# Side-chain swaps in a nanobody against a Chloroflexota NadR/Ttd14 AAA domain-containing protein

Target sequence: MKKMATRPGPRIALVGPCVSGKSTLALALQAAGYNARPVSQEHSYVPYMWQRITRPDILIYLDVDYDQAKARRPHIDWGPERLAEQAQRLVHARAHCDLYLDTSGLDADEVRQRVLLFLRAFLGEDGPSDPVDD

Starting nanobody (VHH): EVQLVESGGGLVQPGRSLTLSCAASGFDVSSNFLGWYRQAPGKQRELVAAILRRATEYADSVKGRFTISRDNAKNSIYLQMNSLRPEDTALYYCARLRFYISEGNDVWGQGTQVTVSS

In silico complex, binder last:
């Protein structure tokens, strides 16, 4: 049995505005063995880019309000209008997400805990791909 | 109207057990993301236990001592707390945690006090 490589797990796409924590969560999910990647849908004029480029099995939408975004990155040089523009580019992804999570008021650990529980609930006990070796 | 009503809190001695209950109305507990939080004075709120479908999650500080469960017929969730310690003293909240965009924001109960003291 140790001669076979693991099958790739379900593809998980993470979308959300800037400062929503997509990259931080992607790293945490990858460390837990999930096939997760952030998608820069908030910068695309093609509303369904996330679907076309990644064809994910699971779409997770991380939201954030402006006050929290500024608290996380005090040096941002843009106002709430930029976040509203990003939200427009995210309308399609928001309508099709499997998990919506408003990260305002949540630290990274709670975001990770909620997302991991969701993934275990919907992927069953299989979770991440089985290991091939140590 | 969506409501969560906690009960079962009280004063207990260290090492004893207590069961918290959370009765839900306005939605079915069977298909929702539910959890227990606690907040002690001067500390940040923390997730203690959560349940979604058959999956559960626990804070490290309570693993092996606390168990979350769901009774769909009574539309309720429970927190069984065993081997209670003074540091478990807190106001305990039941919450419905949003995960579908159509659900609106997280919904919180008013809380039930647990005090572990001699």
């Amino acid at each position: 049995m140790k001669k076979m490589a693991t099958r790739p797990g379900p593809r998980i796409a993470l979308v959300g505005p800037c400062v929503s924590g997509k990259s931080t969560l992607a790293l945490a999910l990858q460390a837990a063995g999930y096939n997760a990647r952030p998608v820069s849908q908030e910068h695309s004029y093609v509303p369904y880019m996330w679907q076309r480029i990644t064809r994910p099995d699971i779409l997770i939408y991380l939201d954030v309000d402006y006050d929290q975004a500024k608290a996380r990155r005090p040096h941002i040089d843009w106002g709430p209008e930029r976040l509203a523009e990003q939200a427009q580019r995210l309308v399609h992804a928001r309508a099709h997400c499997d998990l919506y999570l408003d990260t305002s008021g949540l630290d990274a650990d709670e975001v990770r805990q909620r997302v991991l529980l969701f993934l275990r609930a919907f992927l069953g006990e299989d979770g991440p791909s089985d290991p091939v070796d140590d | 109207e969506v409501q969560l009503v906690e009960s079962g809190g009280g004063l207990v001695q260290p090492g004893r057990s207590l069961t918290l209950s959370c009765a839900a109305s306005g939605f079915d507990v069977s298909s929702n993301f539910l959890g227990w939080y606690r907040q002690a004075p001067g500390k940040q709120r923390e997730l203690v236990a959560a349940i979604l479908r058959r999956a559960t999650e626990y804070a490290d500080s309570v693993k092996g001592r606390f168990t979350i469960s769901r009774d769909n017929a009574k539309n309720s969730i429970y927190l069984q707390m065993n081997s209670l310690r003074p540091e478990d003293t807190a106001l305990y909240y039941c919450a419905r945690l949003r995960f579908y965009i159509s659900e609106g924001n997280d919904v919180w109960g008013q809380g039930t006090q647990v005090t572990v003291s001699s």

The site on this NadR/Ttd14 AAA domain-containing protein comprised a helical face from E110 to A121 and a neighbouring patch around R94, L99 and Y100. On the helix, hydrophobic L117 and F118 lay between charged R114 and R120. The nanobody met the helix with all three CDRs and part of its framework, while CDR3 also paired with the strand carrying target Y100.

Residues were numbered sequentially along each chain, without an antibody scheme. All structures and binding outcomes were computed, and none was measured.

## A55D

Once A55D was introduced, the starting nanobody became a much weaker binder in the prediction. In CDR2, A55 had rested against target R120 and A121, whereas the mutant could not be placed reliably. Aspartate may have been costly to desolvate there, despite the nearby arginine.

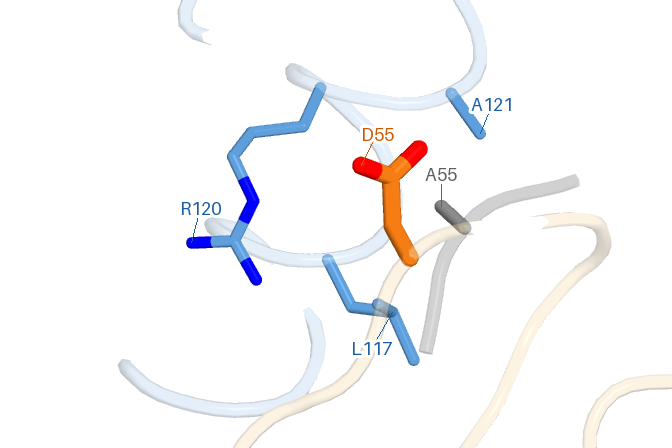
A55D beside target L117, R120 and A121, with the old side chain gray, the new one orange and target residues blue. These views use one predicted model apiece and draw its polar contacts as dashes; some don't hold up in repeat predictions, and the text doesn't count them.

## L97E, R98F and I101M

As for L97E, R98F and I101M, the mutant was predicted to bind far worse than the start. In CDR3, L97 had touched target R114, while R98 and I101 lay against target Y100. No dependable binding mode remained, so the three swaps could not be assessed separately.

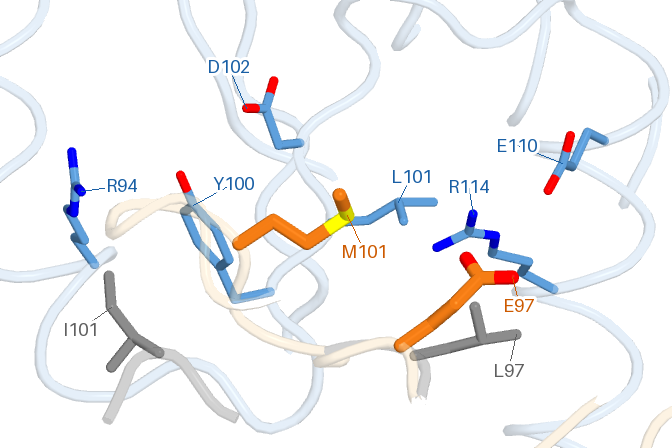
I101M and L97E laid onto the earlier pose, near target R94, Y100, E110 and R114.

## F33Y

The F33Y mutant was expected to bind more weakly than the start. This CDR1 ring kept its contact with target L117 but exchanged packing on R114 for a hydrogen bond to that residue's backbone. Binder Y37 also stopped packing against target E110. The new bond perhaps failed to repay the cost of accommodating a hydroxyl.

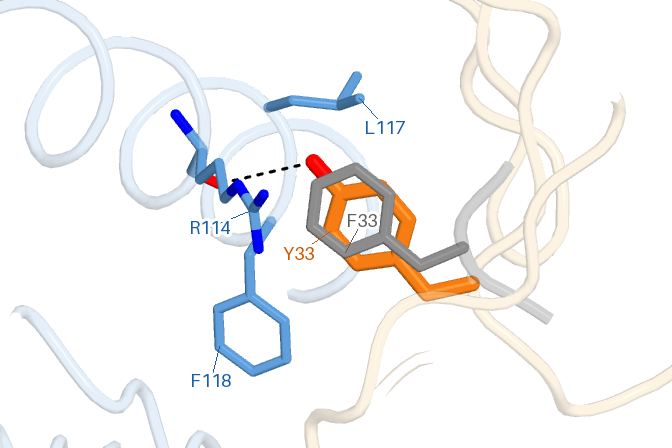
F33Y with target R114, L117 and F118.

## L52I, A55V and I101D

Predicted binding with L52I, A55V and I101D worsened. In CDR2, L52 had spanned target L117, F118, A121 and F122, but I52 reached only A121. V55 kept the alanine's partners, and D101 added a salt bridge to target R94. The nanobody shifted, gaining some packing elsewhere but losing contacts that included the backbone hydrogen bond from its T56 to target R120. Poorer coverage of the helix may have outweighed the new charge pair.

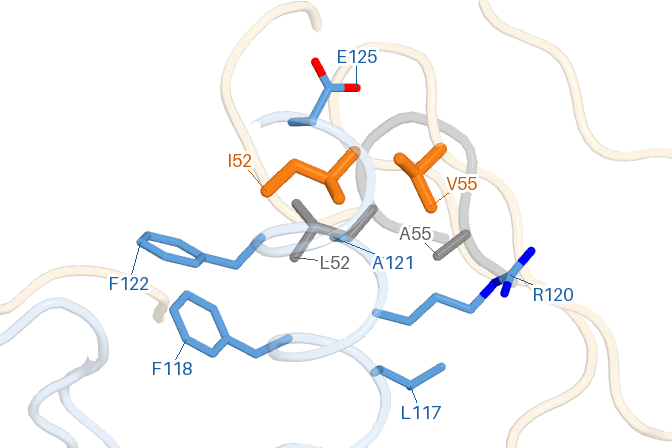
L52I and A55V with target L117, F118, R120, A121 and F122.

## I101P

Once I101P was introduced, the modelled nanobody bound neither more tightly nor more weakly than the start. Proline preserved this CDR3 position's contacts with target R94 and Y100 and added C97, suggesting that a compact nonpolar ring fitted the patch. The swap was not retained at this step.

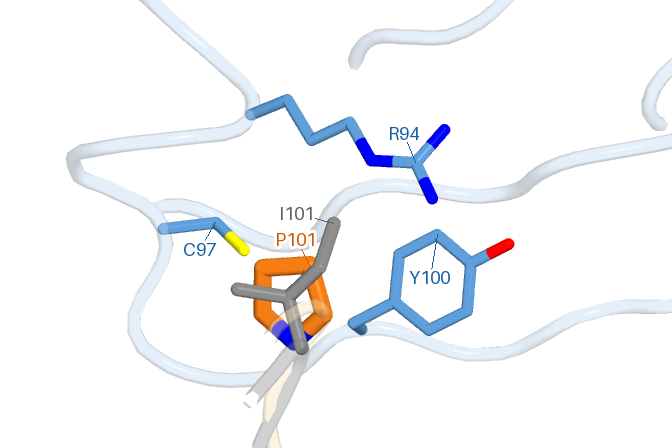
I101P with target R94, C97 and Y100.

## A50W, A55W and E57W

With A50W, A55W and E57W, the nanobody ended up binding far worse in the model. A50 had grazed target L117, A55 had sat against the helix, and E57 had formed a salt bridge with target R120. No credible pose emerged, plausibly because three tryptophans overcrowded this face of CDR2.

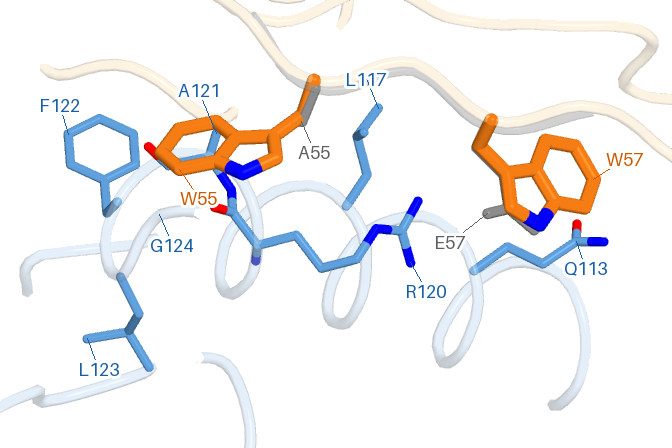
A55W and E57W superimposed on the earlier pose, with target Q113, L117, R120 and A121.

## L52S, Y100R and D106I

The L52S, Y100R and D106I mutant was expected to show much weaker binding than the start. Its placement was uncertain. Binder Y100 had been marginal, but L52 had covered the helix's hydrophobic patch and D106 had paired with target R114. Losing either that nonpolar bulk or that negative charge could have contributed.

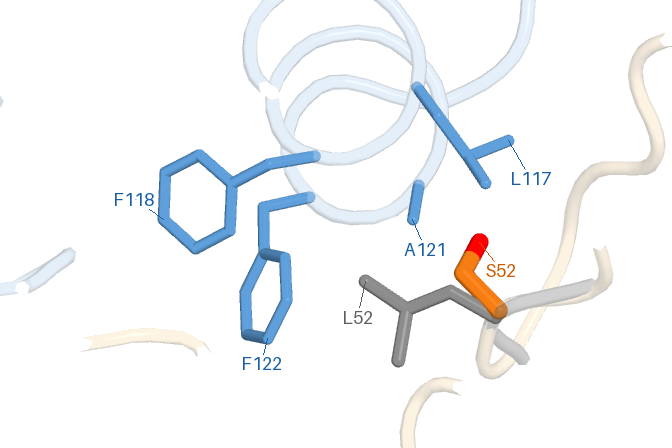
L52S laid onto the earlier pose, facing target L117, F118, A121 and F122.

## L52Y, F99T and Y100K

Computed binding with L52Y, F99T and Y100K improved, making this mutant the best design so far. Y52 covered target L117, F118 and A121. The smaller T99 gave up target F118 but kept its packing on L99 and its backbone hydrogen bond with target Y100, which K100 only brushed. Binder positions 52, 53, 99 and 100 all let go of target F122, while binder F33 gained F118.

Trimming position 99 may have let the rings at 33 and 52 settle on the helix, although no swap was isolated. All three were carried forward.

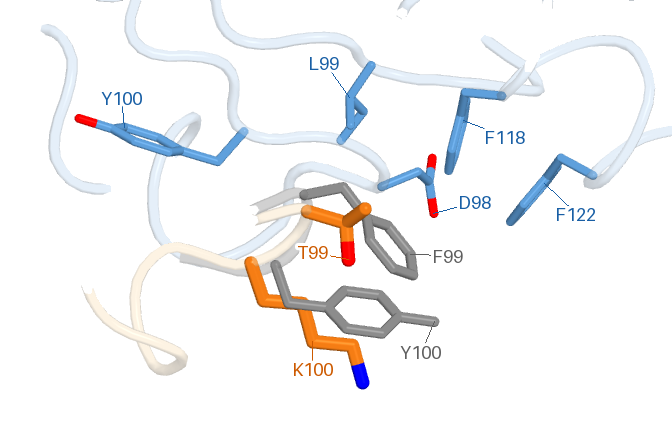
Binder swaps F99T and Y100K with target D98, L99, Y100, F118 and F122.

## R54Y, L97K and T99G

Once R54Y, L97K and T99G were introduced, predicted binding fell far below that of the best design so far. Binder R54 had lacked a steady partner, and the mutant had no reliable pose. K97 may have repelled target R114, while glycine at 99 may have loosened the pairing with the target strand.

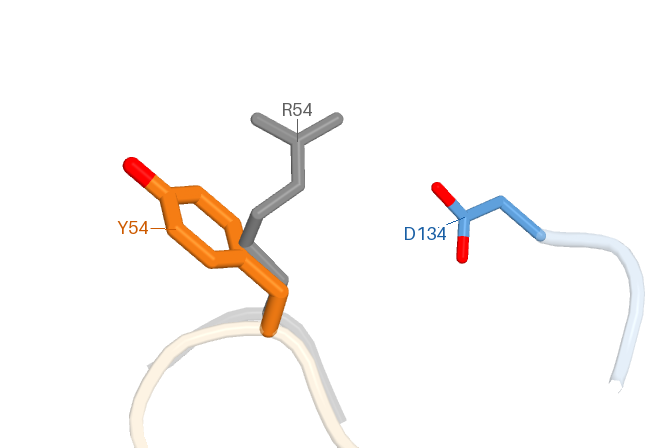
R54Y overlaid on the earlier pose, with target D134.

## Y52R, L97H and T99L

As for Y52R, L97H and T99L, the nanobody was predicted to bind much worse. Y52 had faced nonpolar helix residues, L97 had met target R114, and T99 had lain along the strand. The new contacts could not be assigned, but a charged arginine seemed a poor match for target L117 and F118.

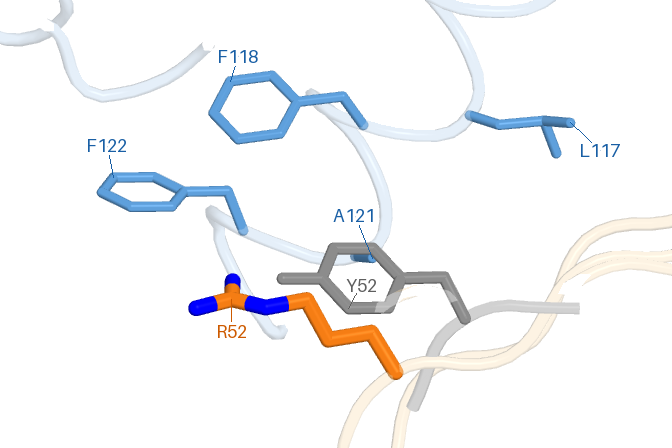
Y52R with target L117, F118, A121 and F122.

## A55I, L97Y and K100F

The A55I, L97Y and K100F mutant was expected to bind far more weakly than the best design so far. The swaps enlarged side chains that had abutted target R120, A121 and R114, and made a peripheral CDR3 residue aromatic. Crowding was possible, but no trustworthy complex was available to confirm it.

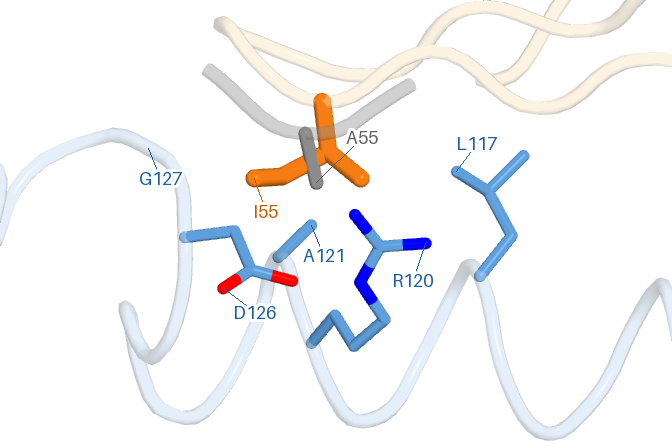
A55I with target L117, R120 and A121.

## Y52F, A55D and L97F

Modelled binding with Y52F, A55D and L97F worsened. All three positions kept their partners, so aspartate at 55 did not always prevent a defined pose. Binder R53 gained a hydrogen bond to the backbone of target A121, while binder F33 lost target F118. That loss may have mattered, but the contacts otherwise explained little.

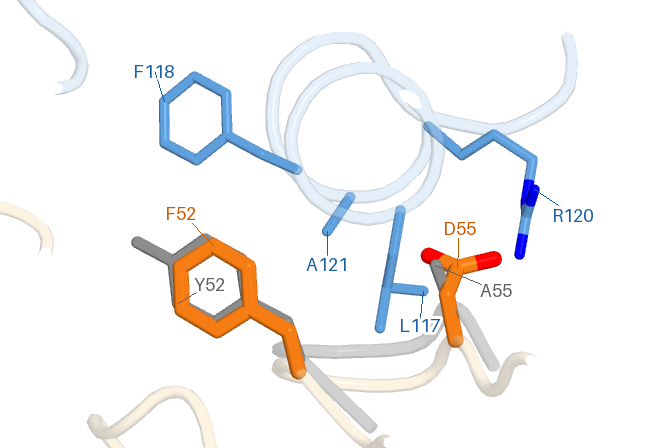
Y52F and A55D with target L117, F118, R120 and A121.

## F33I, E57Q and I101Y

Once F33I, E57Q and I101Y were introduced, the nanobody became a much weaker binder by prediction. F33 had touched target R114, L117 and F118, E57 had paired with R120, and I101 had met R94 and Y100. With no settled pose, the effects of branching at 33, lost charge at 57 and bulk at 101 remained unresolved.

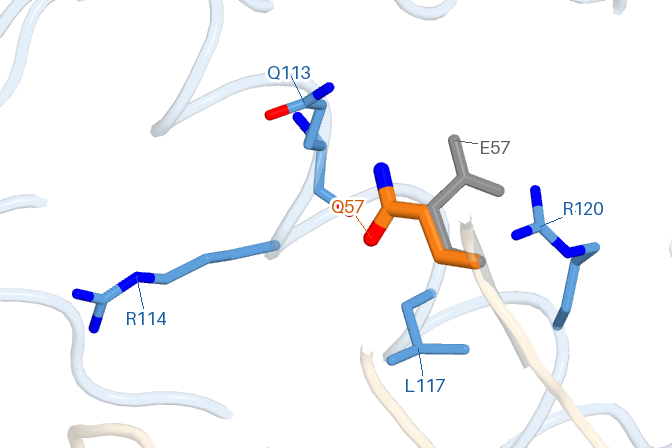
E57Q laid onto the earlier pose, with target Q113, R114, L117 and R120.

## I51F, K100L and I101L

With I51F, K100L and I101L, the nanobody ended up with far worse computed binding. Its positions 51 and 100 stayed marginal, but L101 made no steady contact where isoleucine had packed against target R94 and Y100. Binder F33 also lost target F118. Loosening at both parts of the site probably contributed.

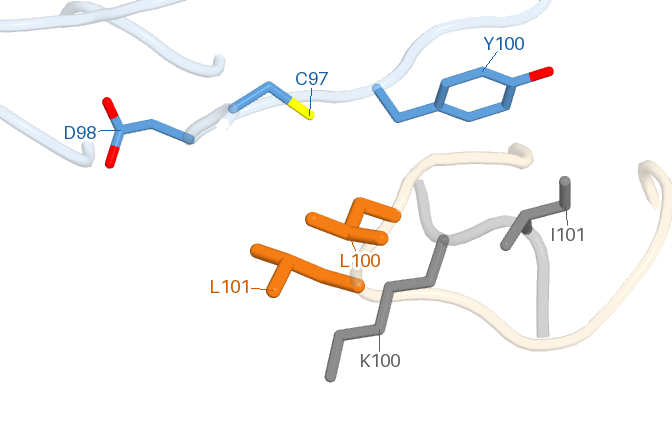
I101L and K100L near target C97, D98 and Y100, with the old binder laid onto the new pose.

## E57I, I101P and E103Q

The E57I, I101P and E103Q mutant was expected to bind more strongly than the best design so far, and all three swaps were kept. I57 gave up the salt bridge to target R120 and lay against Q113 and L117. P101 again added target C97, position 103 remained without a steady partner, and binder R98 came close to the like-charged target R94.

Nonpolar packing at 57 was a plausible source of the gain, since I101P alone had been neutral. That comparison had used a different background, however, so the credit remained shared.

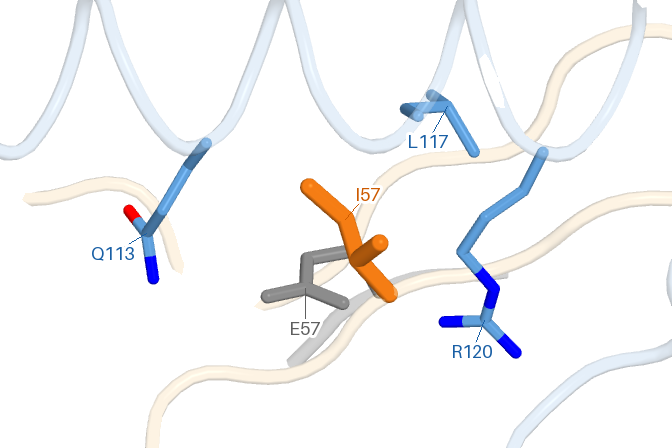
E57I with target Q113, L117 and R120.

## F33M

Predicted binding with F33M improved, and the swap was carried forward. Methionine kept target L117 and F118 while releasing R114. Its flexible, nonpolar chain may have fitted the hydrophobic pair better than a rigid ring. F33Y had also lost packing on R114, so that loss alone did not decide the outcome.

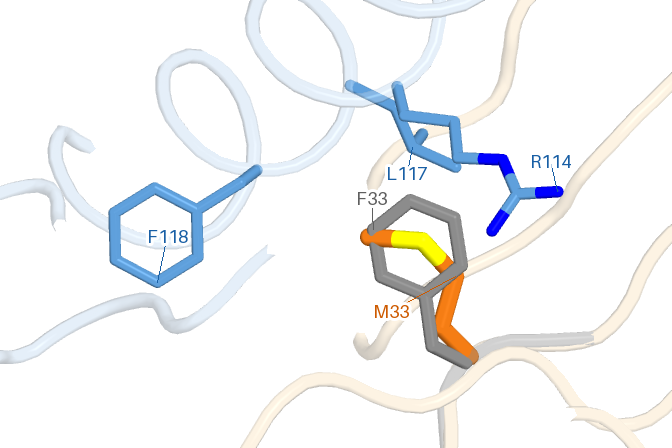
F33M with target R114, L117 and F118.

## A50V, A55V and K100W

Once A50V, A55V and K100W were introduced, the modelled nanobody became a far weaker binder. Both alanines had faced the helix, and K100 had only skimmed target Y100. Added bulk may explain why no clear pose was found, although V55 had been accommodated in an earlier mutant.

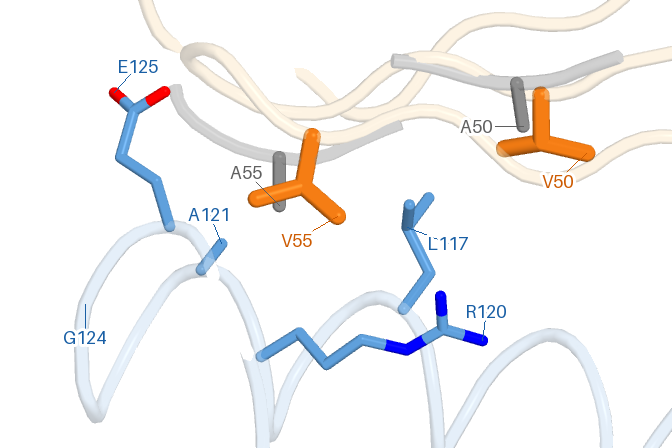
A55V and A50V with target L117, R120 and A121.

## F33M, L52Y, E57I, F99T, Y100K, I101P and E103Q together

The best design overall carried these seven swaps. It had a confidently modelled interface and was predicted to bind far better than the start.

Final sequence: EVQLVESGGGLVQPGRSLTLSCAASGFDVSSNMLGWYRQAPGKQRELVAAIYRRATIYADSVKGRFTISRDNAKNSIYLQMNSLRPEDTALYYCARLRTKPSQGNDVWGQGTQVTVSS

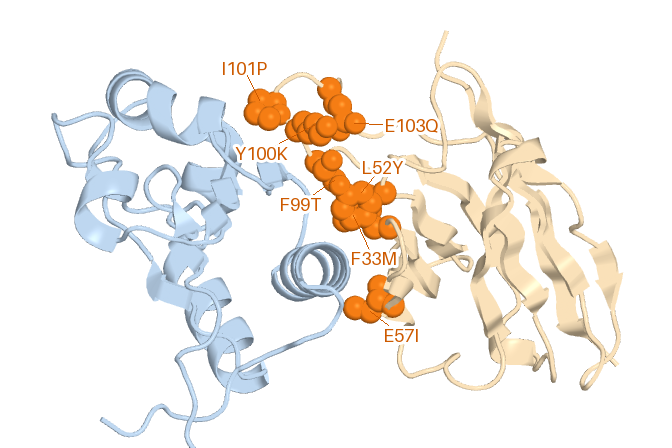
The final complex, with the target pale blue, the binder pale orange and side chains that differ from the start as orange spheres.

## What the predictions favored

The predictions favored largely nonpolar coverage of the target helix around L117 and F118: flexible methionine at binder position 33, tyrosine at 52 and isoleucine at 57, with a small alanine retained at 55. Along the target strand, they favored compact T99, with its backbone bond to target Y100, and P101 against target R94, C97 and Y100. Only F33M was shown to help on its own.

The best design also preserved the surrounding contacts. Binder Y37 hydrogen-bonded to target E110 and R114, binder L97 and D106 met R114 through packing and a salt bridge, and binder T56 kept its backbone bond to target R120.

The predictions disfavored tyrosine at binder position 33 and aspartate at 55. Less certainly, because the swaps came in groups, they argued against enlarging 50 or 55, putting serine or arginine at 52, or replacing L97. An added hydrogen bond or salt bridge did not ensure better predicted binding, and close nonpolar fit appeared to matter more.